# A nanobody against a BlaI/MecI/CopY family regulator

The target is a bacterial transcriptional regulator of the BlaI/MecI/CopY family, or possibly one domain of it. The nanobody's site spans a helix, the face of the neighboring strands, and a loop leading into another helix.

Target sequence: MEQLTKREEEVMNKFWEKGEATVKEIIATYPEPRPSRTAISTFVKFLVDKGFLGHKPAGNNGFIYYPLIEREEYCGNNLKNVVQRYFNNSIRGVISTLVRDRKMSDDEVQELINQVIEGNHQE

Starting nanobody sequence: QVQLVESGGGLVQAGGSLRLSCAASGSLEGITFYGWYRQAPGKQRELVAAISIYGNTHYADSVKGRFTISRDNAKNTVYLQMNSLKPGDTAVYYCNLDISEEDGFETYWGQGTQVTVSS

The predicted pose of the binder on its target:
Amino acid sequence: MEQLTKREEEVMNKFWEKGEATVKEIIATYPEPRPSRTAISTFVKFLVDKGFLGHKPAGNNGFIYYPLIEREEYCGNNLKNVVQRYFNNSIRGVISTLVRDRKMSDDEVQELINQVIEGNHQE
Amino acid sequence: QVQLVESGGGLVQAGGSLRLSCAASGSLEGITFYGWYRQAPGKQRELVAAISIYGNTHYADSVKGRFTISRDNAKNTVYLQMNSLKPGDTAVYYCNLDISEEDGFETYWGQGTQVTVSS
């Protein structure tokens, strides 16, 4: 899955909120002054090329765009990349870093572990 | 030049299953996604499912949980597994693909395959 630039993520978030939309409809979600049609169309094309958006005919020579990658999937992939790059896929390393950063006591860590285990059994 | 050939259509009783195939050939550089559409008599062609070149999928609400789109990259083939078929699924099914161009997209369509679901 390809990483999006900040501007691409901004536009993609509009699509995740709307579900399906035309470029005109996406422009309408911006406060004034609104971005140009050309600017939004360019980012939409980038998102299609990267596999984030599909499109279907709008019936007026334009297109309706829809997400091909859901927000949850994209966010989960970013988390995996951070774990891989900065923690060498070490879950212990991630947990140790978070425990230290939040200054969790041994009792708090144990309670969190117990809640996670209990939640998995209910699945 | 791109050619799309659908197969796997036919007559099936309600509750049954069919698997459609769509083989792509020709100049396939720049594909962004494949799609399956259907057109029932007297209705407009509607999107059924789409799959990106990365394997991400999108479904029409009317087929979610019953239909599965997939692809075989090595064979340049896309499939539509249709389960729990209903008479309302009767239509001509078309596959398509989009190829990215510098300033737009080029869409290619197959000739369609008939799916008929009897009650």
């Amino acid at each position: 899955m390809e990483q999006l630039t900040k501007r691409e993520e901004e536009v993609m978030n509009k699509f995740w909120e709307k579900g399906e939309a035309t470029v005109k409809e996406i422009i309408a979600t911006y406060p004034e002054p609104r971005p140009s049609r050309t600017a939004i169309s360019t980012f939409v094309k980038f998102l299609v090329d990267k596999g984030f958006l599909g499109h279907k005919p709008a019936g007026n020579n334009g297109f309706i765009y829809y997400p091909l990658i859901e927000r949850e999937e994209y966010c989960g992939n970013n988390l995996k990349n951070v774990v891989q790059r900065y923690f060498n896929n070490s879950i212990r390393g991630v947990i140790s870093t978070l425990v230290r950063d939040r200054k969790m006591s041994d009792d708090e860590v144990q309670e969190l572990i117990n809640q996670v285990i209990e939640g998995n059994h209910q699945e | 030049q791109v050619q799309l050939v659908e197969s796997g259509g036919g007559l099936v009783q309600a509750g049954g299953s069919l698997r459609l195939s769509c083989a792509a050939s020709g100049s396939l550089e720049g594909i962004t996604f494949y799609g399956w559409y259907r057109q029932a008599p007297g209705k407009q062609r509607e999107l059924v499912a789409a799959i990106s070149i990365y394997g991400n999928t999108h479904y029409a609400d009317s087929v979610k949980g019953r239909f599965t789109i997939s692809r075989d990259n090595a064979k340049n083939t896309v499939y539509l597994q249709m389960n729990s078929l209903k008479p309302g699924d009767t239509a001509v099914y078309y596959c398509n693909l989009d190829i990215s161009e510098e300033d737009g997209f080029e869409t290619y369509w197959g000739q369609g395959t008939q799916v008929t679901v009897s009650s």

Residues are numbered sequentially along each chain, with no antibody numbering scheme. The structures and binding effects described here are a model's informed guesses, and none has been measured. Every substitution is in the nanobody, and each mutant is compared with the parent sequence, the best design up to that point.

## The helix surface and the CDR2 side

What does S100Y do in CDR3? Predicted binding is weaker. In the parent sequence, S100 hydrogen bonds to the target's K45 and D49, whereas the mutant has no reliably placed complex. Tyrosine keeps a hydroxyl but holds it much farther from the backbone, probably too far to serve the same partners.

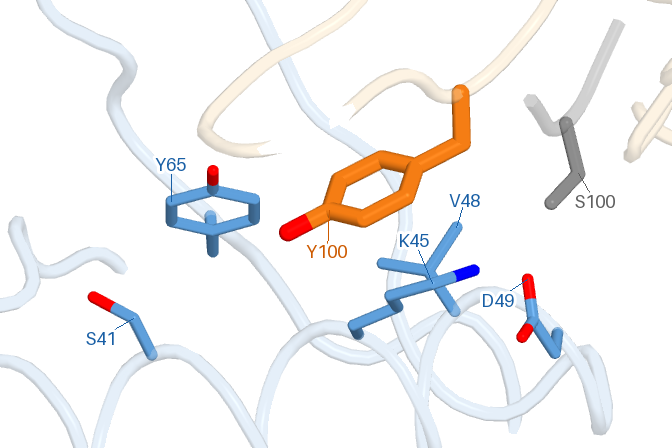
S100Y beside target K45, V48 and D49, with the old side chain gray, the new one orange and target residues blue. In every panel, a dashed line is a polar contact in that particular model; the text follows the consensus of the predictions, so the two can differ.

How does the CDR2 pair S52E/N56K fare? This mutant is expected to be a weaker binder. S52 only grazes the target's G51 and L68, while N56 rests on target I69 and hydrogen bonds to E73. With both changed to long, charged side chains, the model cannot settle on a binding mode, and either could be responsible.

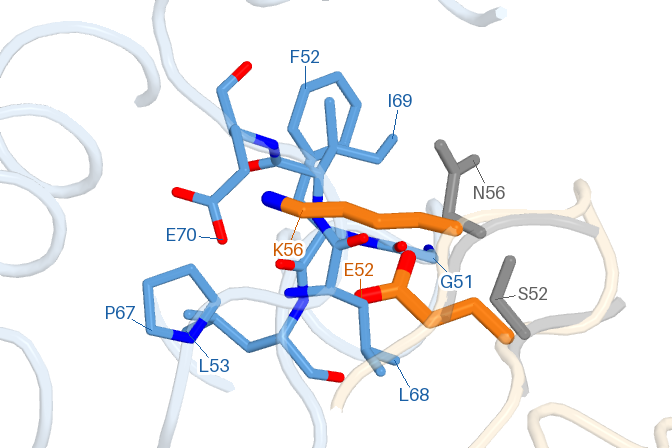
S52E/N56K laid onto the parent pose, near target G51, L68 and I69.

What about T32I in CDR1? It is predicted to be harmful. T32 lies at the fringe of the target's V48 and D49. Isoleucine might suit the valine, but it also trades a hydroxyl for hydrocarbon beside an aspartate. The mutant's placement is uncertain, so that explanation is tentative.

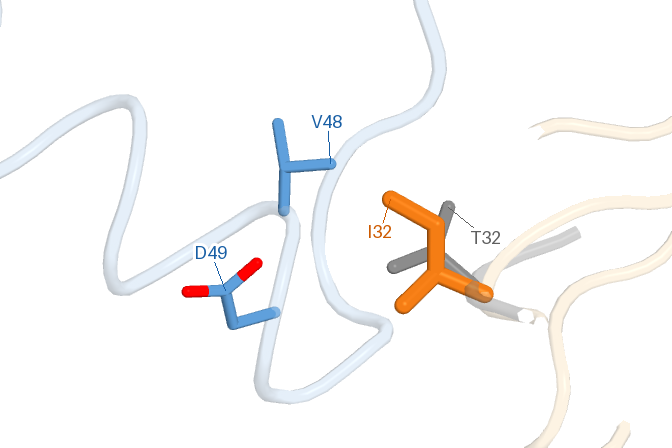
T32I laid onto the parent pose, beside target V48 and D49.

What happens with S52Y? Predicted binding is weaker, and no dependable complex emerges. The serine makes little contact with target G51 and L68, but light contact need not mean spare room. An aromatic ring may be too large for this spot.

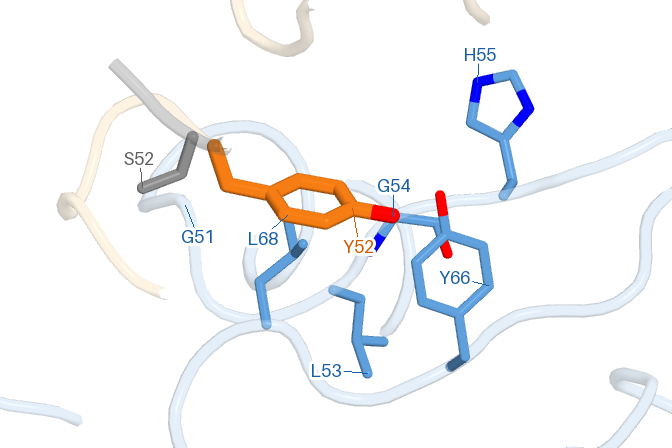
S52Y laid onto the parent pose, near target G51, L53 and L68.

How does T57F affect the design? The substitution is predicted to be harmful. T57 in CDR2 just brushes the target's L68, and a phenylalanine could in principle pack against that leucine. The model instead loses confidence in the docking, for reasons the threonine's faint contact does not reveal.

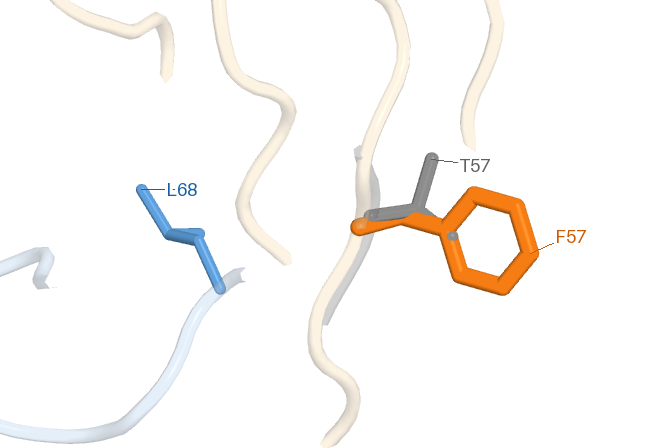
T57F beside target L68.

What comes of N56E/S100L? A weaker binder is expected, with no well-defined pose. Glutamate puts a negative charge where N56 hydrogen bonds to the target's acidic E73, and leucine cannot make the hydrogen bonds from S100 to target K45 and D49. Both are plausible costs, and this mutant cannot separate them.

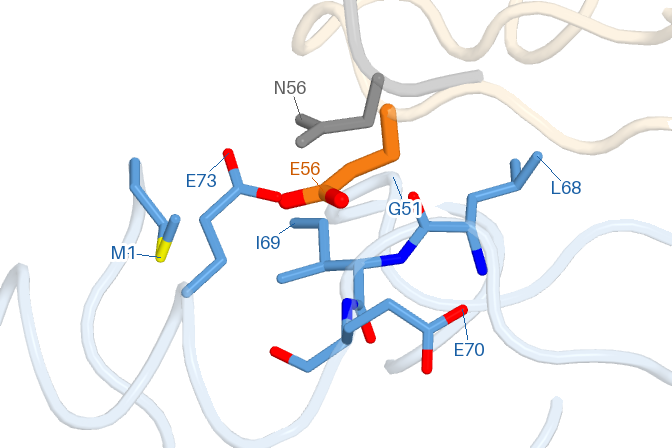
The N56E substitution of N56E/S100L laid onto the parent pose, near target L68, I69 and E73.

And S100N, which keeps that position polar? Predicted binding is weaker here too, and the complex is poorly determined. Asparagine can donate and accept hydrogen bonds, but it is longer than serine. Bridging the target's K45 and D49 seems to depend on size and geometry as well as polarity.

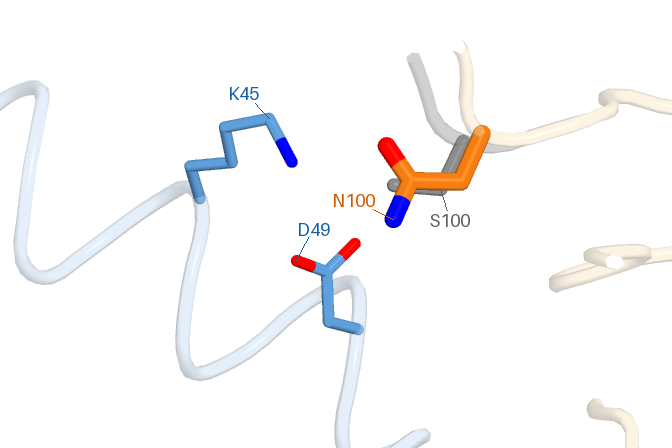
S100N laid onto the parent pose, beside target K45 and D49.

What is the effect of S52L? It is predicted to be harmful. Leucine offers a hydrophobic partner for the target's L68, which serine hardly reaches, yet no trustworthy pose results. Since tyrosine also fares poorly, position 52 may need to stay small or keep its short hydroxyl.

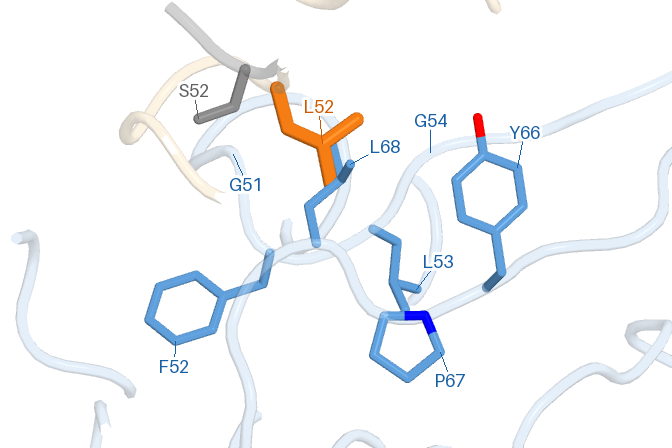
S52L laid onto the parent pose, near target G51, L53 and L68.

## The strand face and its borders

What does T107M do in CDR3? Predicted binding is much stronger, and this mutant becomes the parent sequence. Threonine only skims the target's H55, whereas methionine packs against H55, P57 and F63. Its long, flexible, nonpolar side chain probably covers a patch of rings that threonine is too short to reach. The gain comes even though the hydrogen bond from nanobody N56 to target E73 disappears.

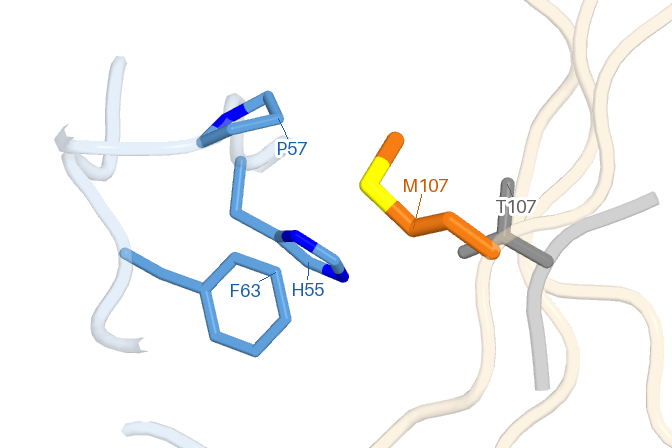
T107M with target H55, P57 and F63.

How does Y54F/M107I compare? It is expected to be a much weaker binder. F54 in CDR2 lies against the target's K50 and G51 as tyrosine does, though without a hydroxyl. I107 keeps target H55 and F63 but no longer reaches P57. The missing hydroxyl or the shorter, branched side chain could explain the drop, and the methionine and tyrosine both stay.

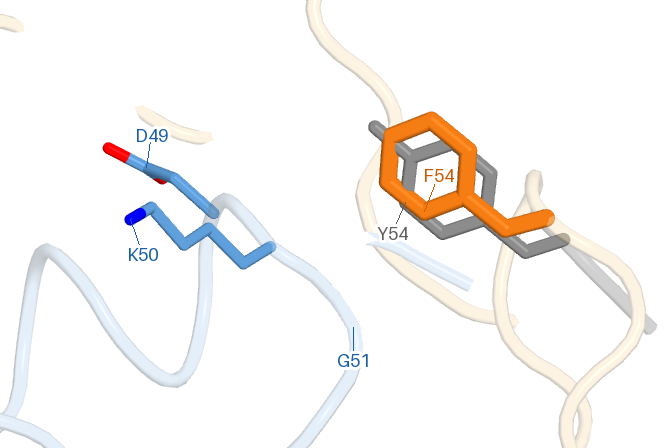
The Y54F substitution of Y54F/M107I, beside target D49, K50 and G51.

What happens with F33H/S100M? Predicted binding is far weaker, and the nanobody has no clear position on the target. F33 in CDR1 lies over target G54 and H55, where the absence of a side chain on glycine leaves room for a flat ring. Histidine makes that ring smaller and more polar, while methionine removes the hydroxyl that bonds to target K45 and D49. Their separate effects are unknown.

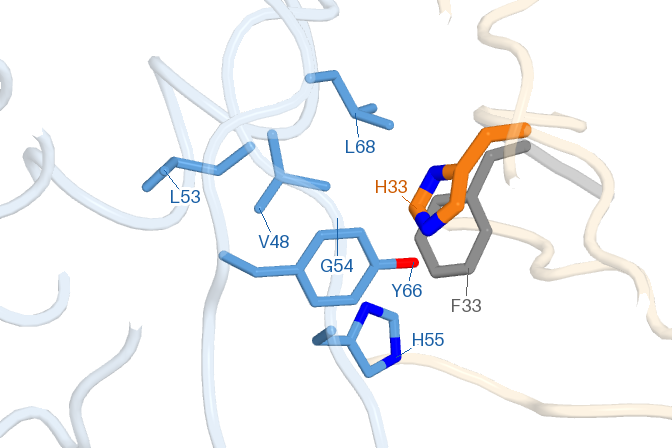
The F33H substitution of F33H/S100M, near target V48, G54 and H55.

What about F105L in CDR3? It is predicted to be very harmful. In the parent sequence, F105 nestles among the target's K45, V48, H55, F63 and Y65, spanning helix and strands. The leucine mutant gives no convincing complex. Hydrophobicity alone seems insufficient here, and the breadth of the aromatic ring probably matters.

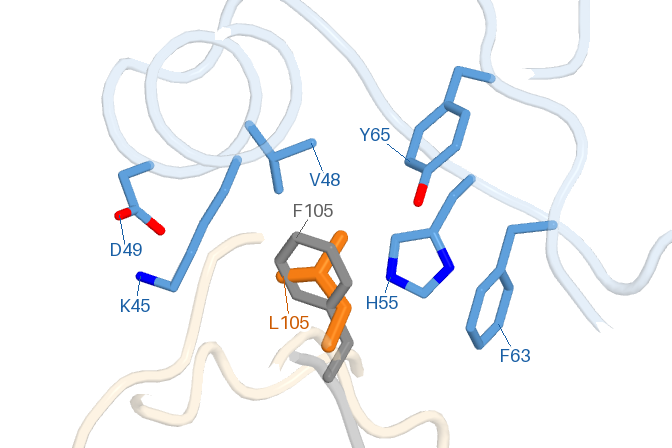
F105L among target K45, V48, H55, F63 and Y65.

How does D98K/S100T fare? A much weaker binder is expected, and its docking is unresolved. D98 in CDR3 packs against and hydrogen bonds to the target's H55, and lysine both lengthens the side chain and reverses its charge. Threonine keeps the hydroxyl that S100 offers target K45 and D49, but adds a methyl group. Either change might disturb these short polar links.

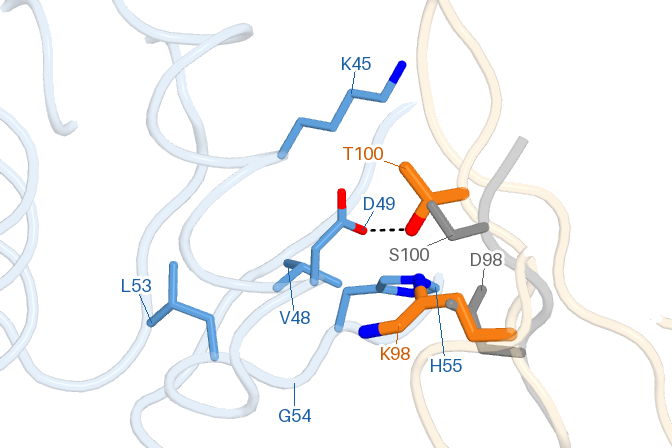
D98K/S100T near target K45, D49 and H55.

## Around the target's Y66 and H55

What does T57A/H58K do in CDR2? Predicted binding is stronger, and both substitutions are carried forward. A57, like threonine, hardly contacts the target's L68. K58 still packs on target Y66 but lacks the histidine's hydrogen bond to the P67 backbone. In the framework, Y37 loses contact with target P57, and L47 with target K56. These losses do not explain the gain, and neither substitution can be credited alone.

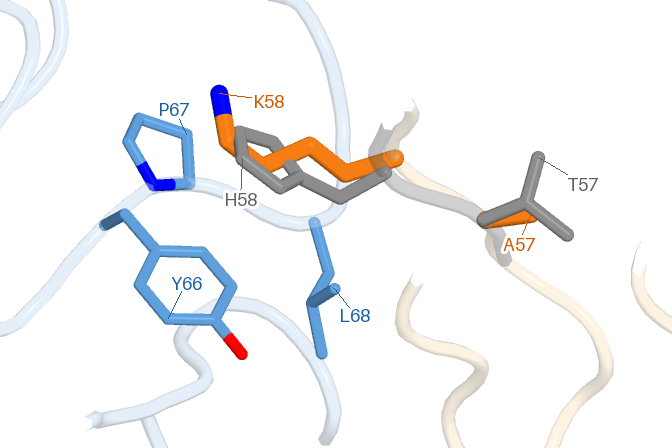
T57A/H58K beside target Y66, P67 and L68.

What comes of D98N/E102P in CDR3? The pair is predicted to be helpful and joins the parent sequence. N98 keeps the packing and hydrogen bond with the target's H55, so that contact does not need a negative charge. P102 stays at the margin of target K45, as glutamate does, and may stiffen the loop. Elsewhere, nanobody N56 regains its hydrogen bond to target E73, while Y54 loses one to the target's D49 backbone. Which change supplies the benefit is unclear.

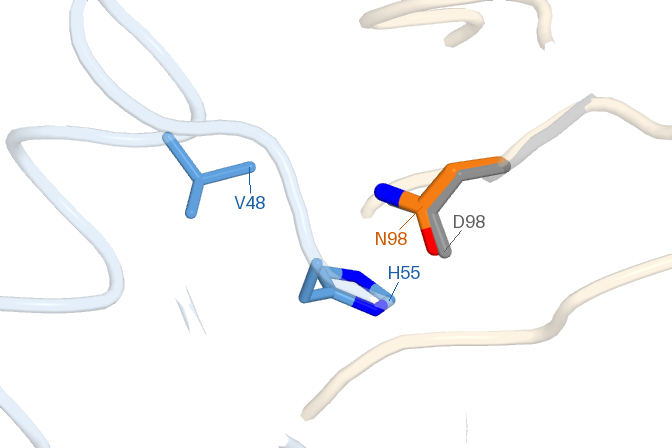
The D98N substitution of D98N/E102P, beside target V48 and H55.

## The edge near the target's I69 and E73

What does N56K do on its own? Predicted binding is much weaker. Lysine keeps the contact with target I69 and replaces the hydrogen bond to E73 with packing and a salt bridge. Nanobody T32 also gains contact with target D49, and F33 and S52 with target L68. The added contacts do not account for the result, and they show that a richer-looking interface need not be a better one.

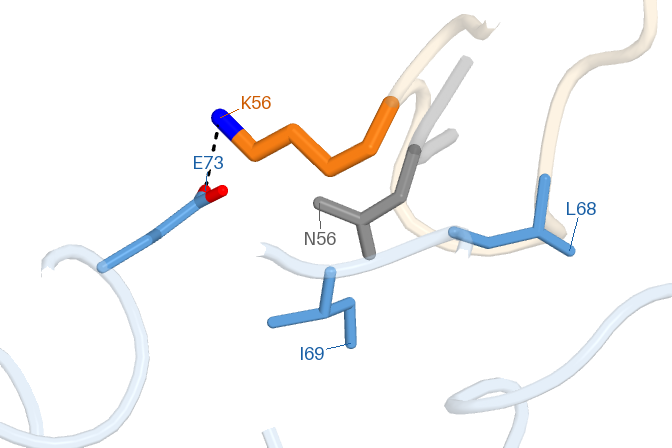
N56K with target L68, I69 and E73.

And N56R? This mutant is expected to be a weaker binder, though the loss is smaller than with lysine. Arginine likewise packs on the target's I69 and E73 and forms a salt bridge with E73 in place of asparagine's hydrogen bond. Such a bridge may not repay the cost of ordering a long side chain and stripping water from its charge.

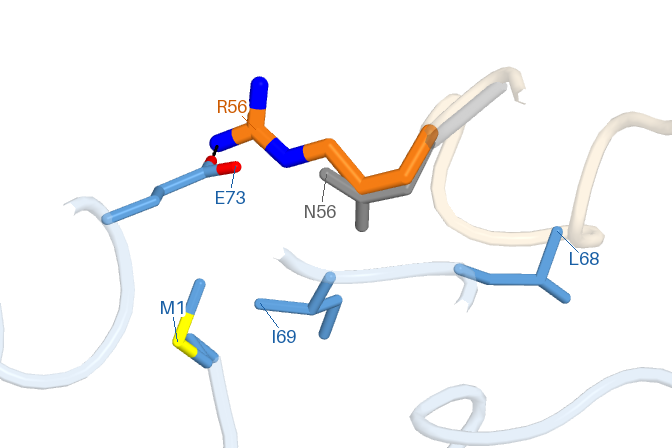
N56R with target L68, I69 and E73.

What is the effect of Y54E/N56A? It is predicted to be very harmful, leaving no credible pose. Glutamate removes the ring that covers the target's K50 and G51 and brings a negative charge near D49. Alanine gives up the amide that meets target I69 and E73. Either or both could undermine CDR2's fit.

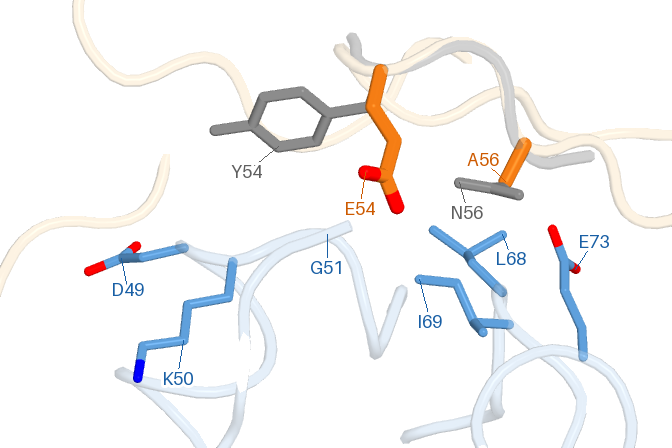
Y54E/N56A laid onto the parent pose, near target D49, K50, G51, I69 and E73.

## The whole interface

The best design carries T57A/H58K/D98N/E102P/T107M. Its interface is confidently modelled, and its predicted binding is much stronger than that of the starting nanobody.

Final sequence: QVQLVESGGGLVQAGGSLRLSCAASGSLEGITFYGWYRQAPGKQRELVAAISIYGNAKYADSVKGRFTISRDNAKNTVYLQMNSLKPGDTAVYYCNLNISEPDGFEMYWGQGTQVTVSS

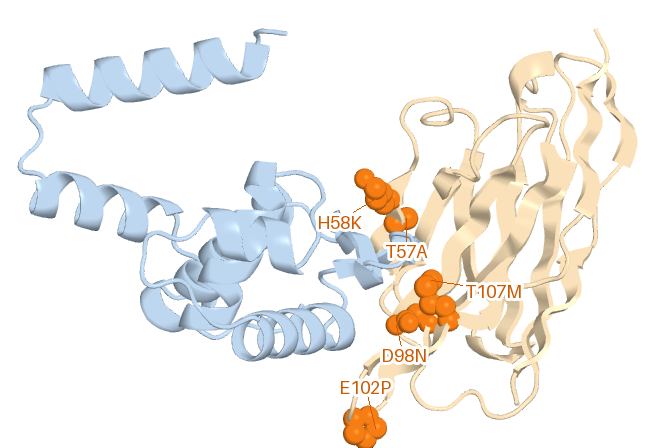
The final complex, with the target pale blue, the nanobody pale orange and side chains that differ from the start as orange spheres.

The predictions favor broad, largely nonpolar coverage of the target's V48, H55 and F63. In the nanobody, that means an aromatic F105 and a long, flexible M107, the only substitution that improves predicted binding when made alone. F33 covers target V48, G54 and H55, Y54 covers K50 and G51, and W109 meets P57. L47, A50 and K58 surround target Y66.

At the polar contacts, the predictions favor compact side chains: S100 for target K45 and D49, N98 or the original aspartate for H55, and N56 for I69 and E73. A57 with K58, and N98 with P102, are supported only as pairs.

The changes to avoid, according to the predictions, are larger side chains at nanobody positions 52 and 100, isoleucine at 32, phenylalanine at 57 and leucine at 105. Lysine and arginine at position 56 are also disfavored, even though both form a salt bridge with the target.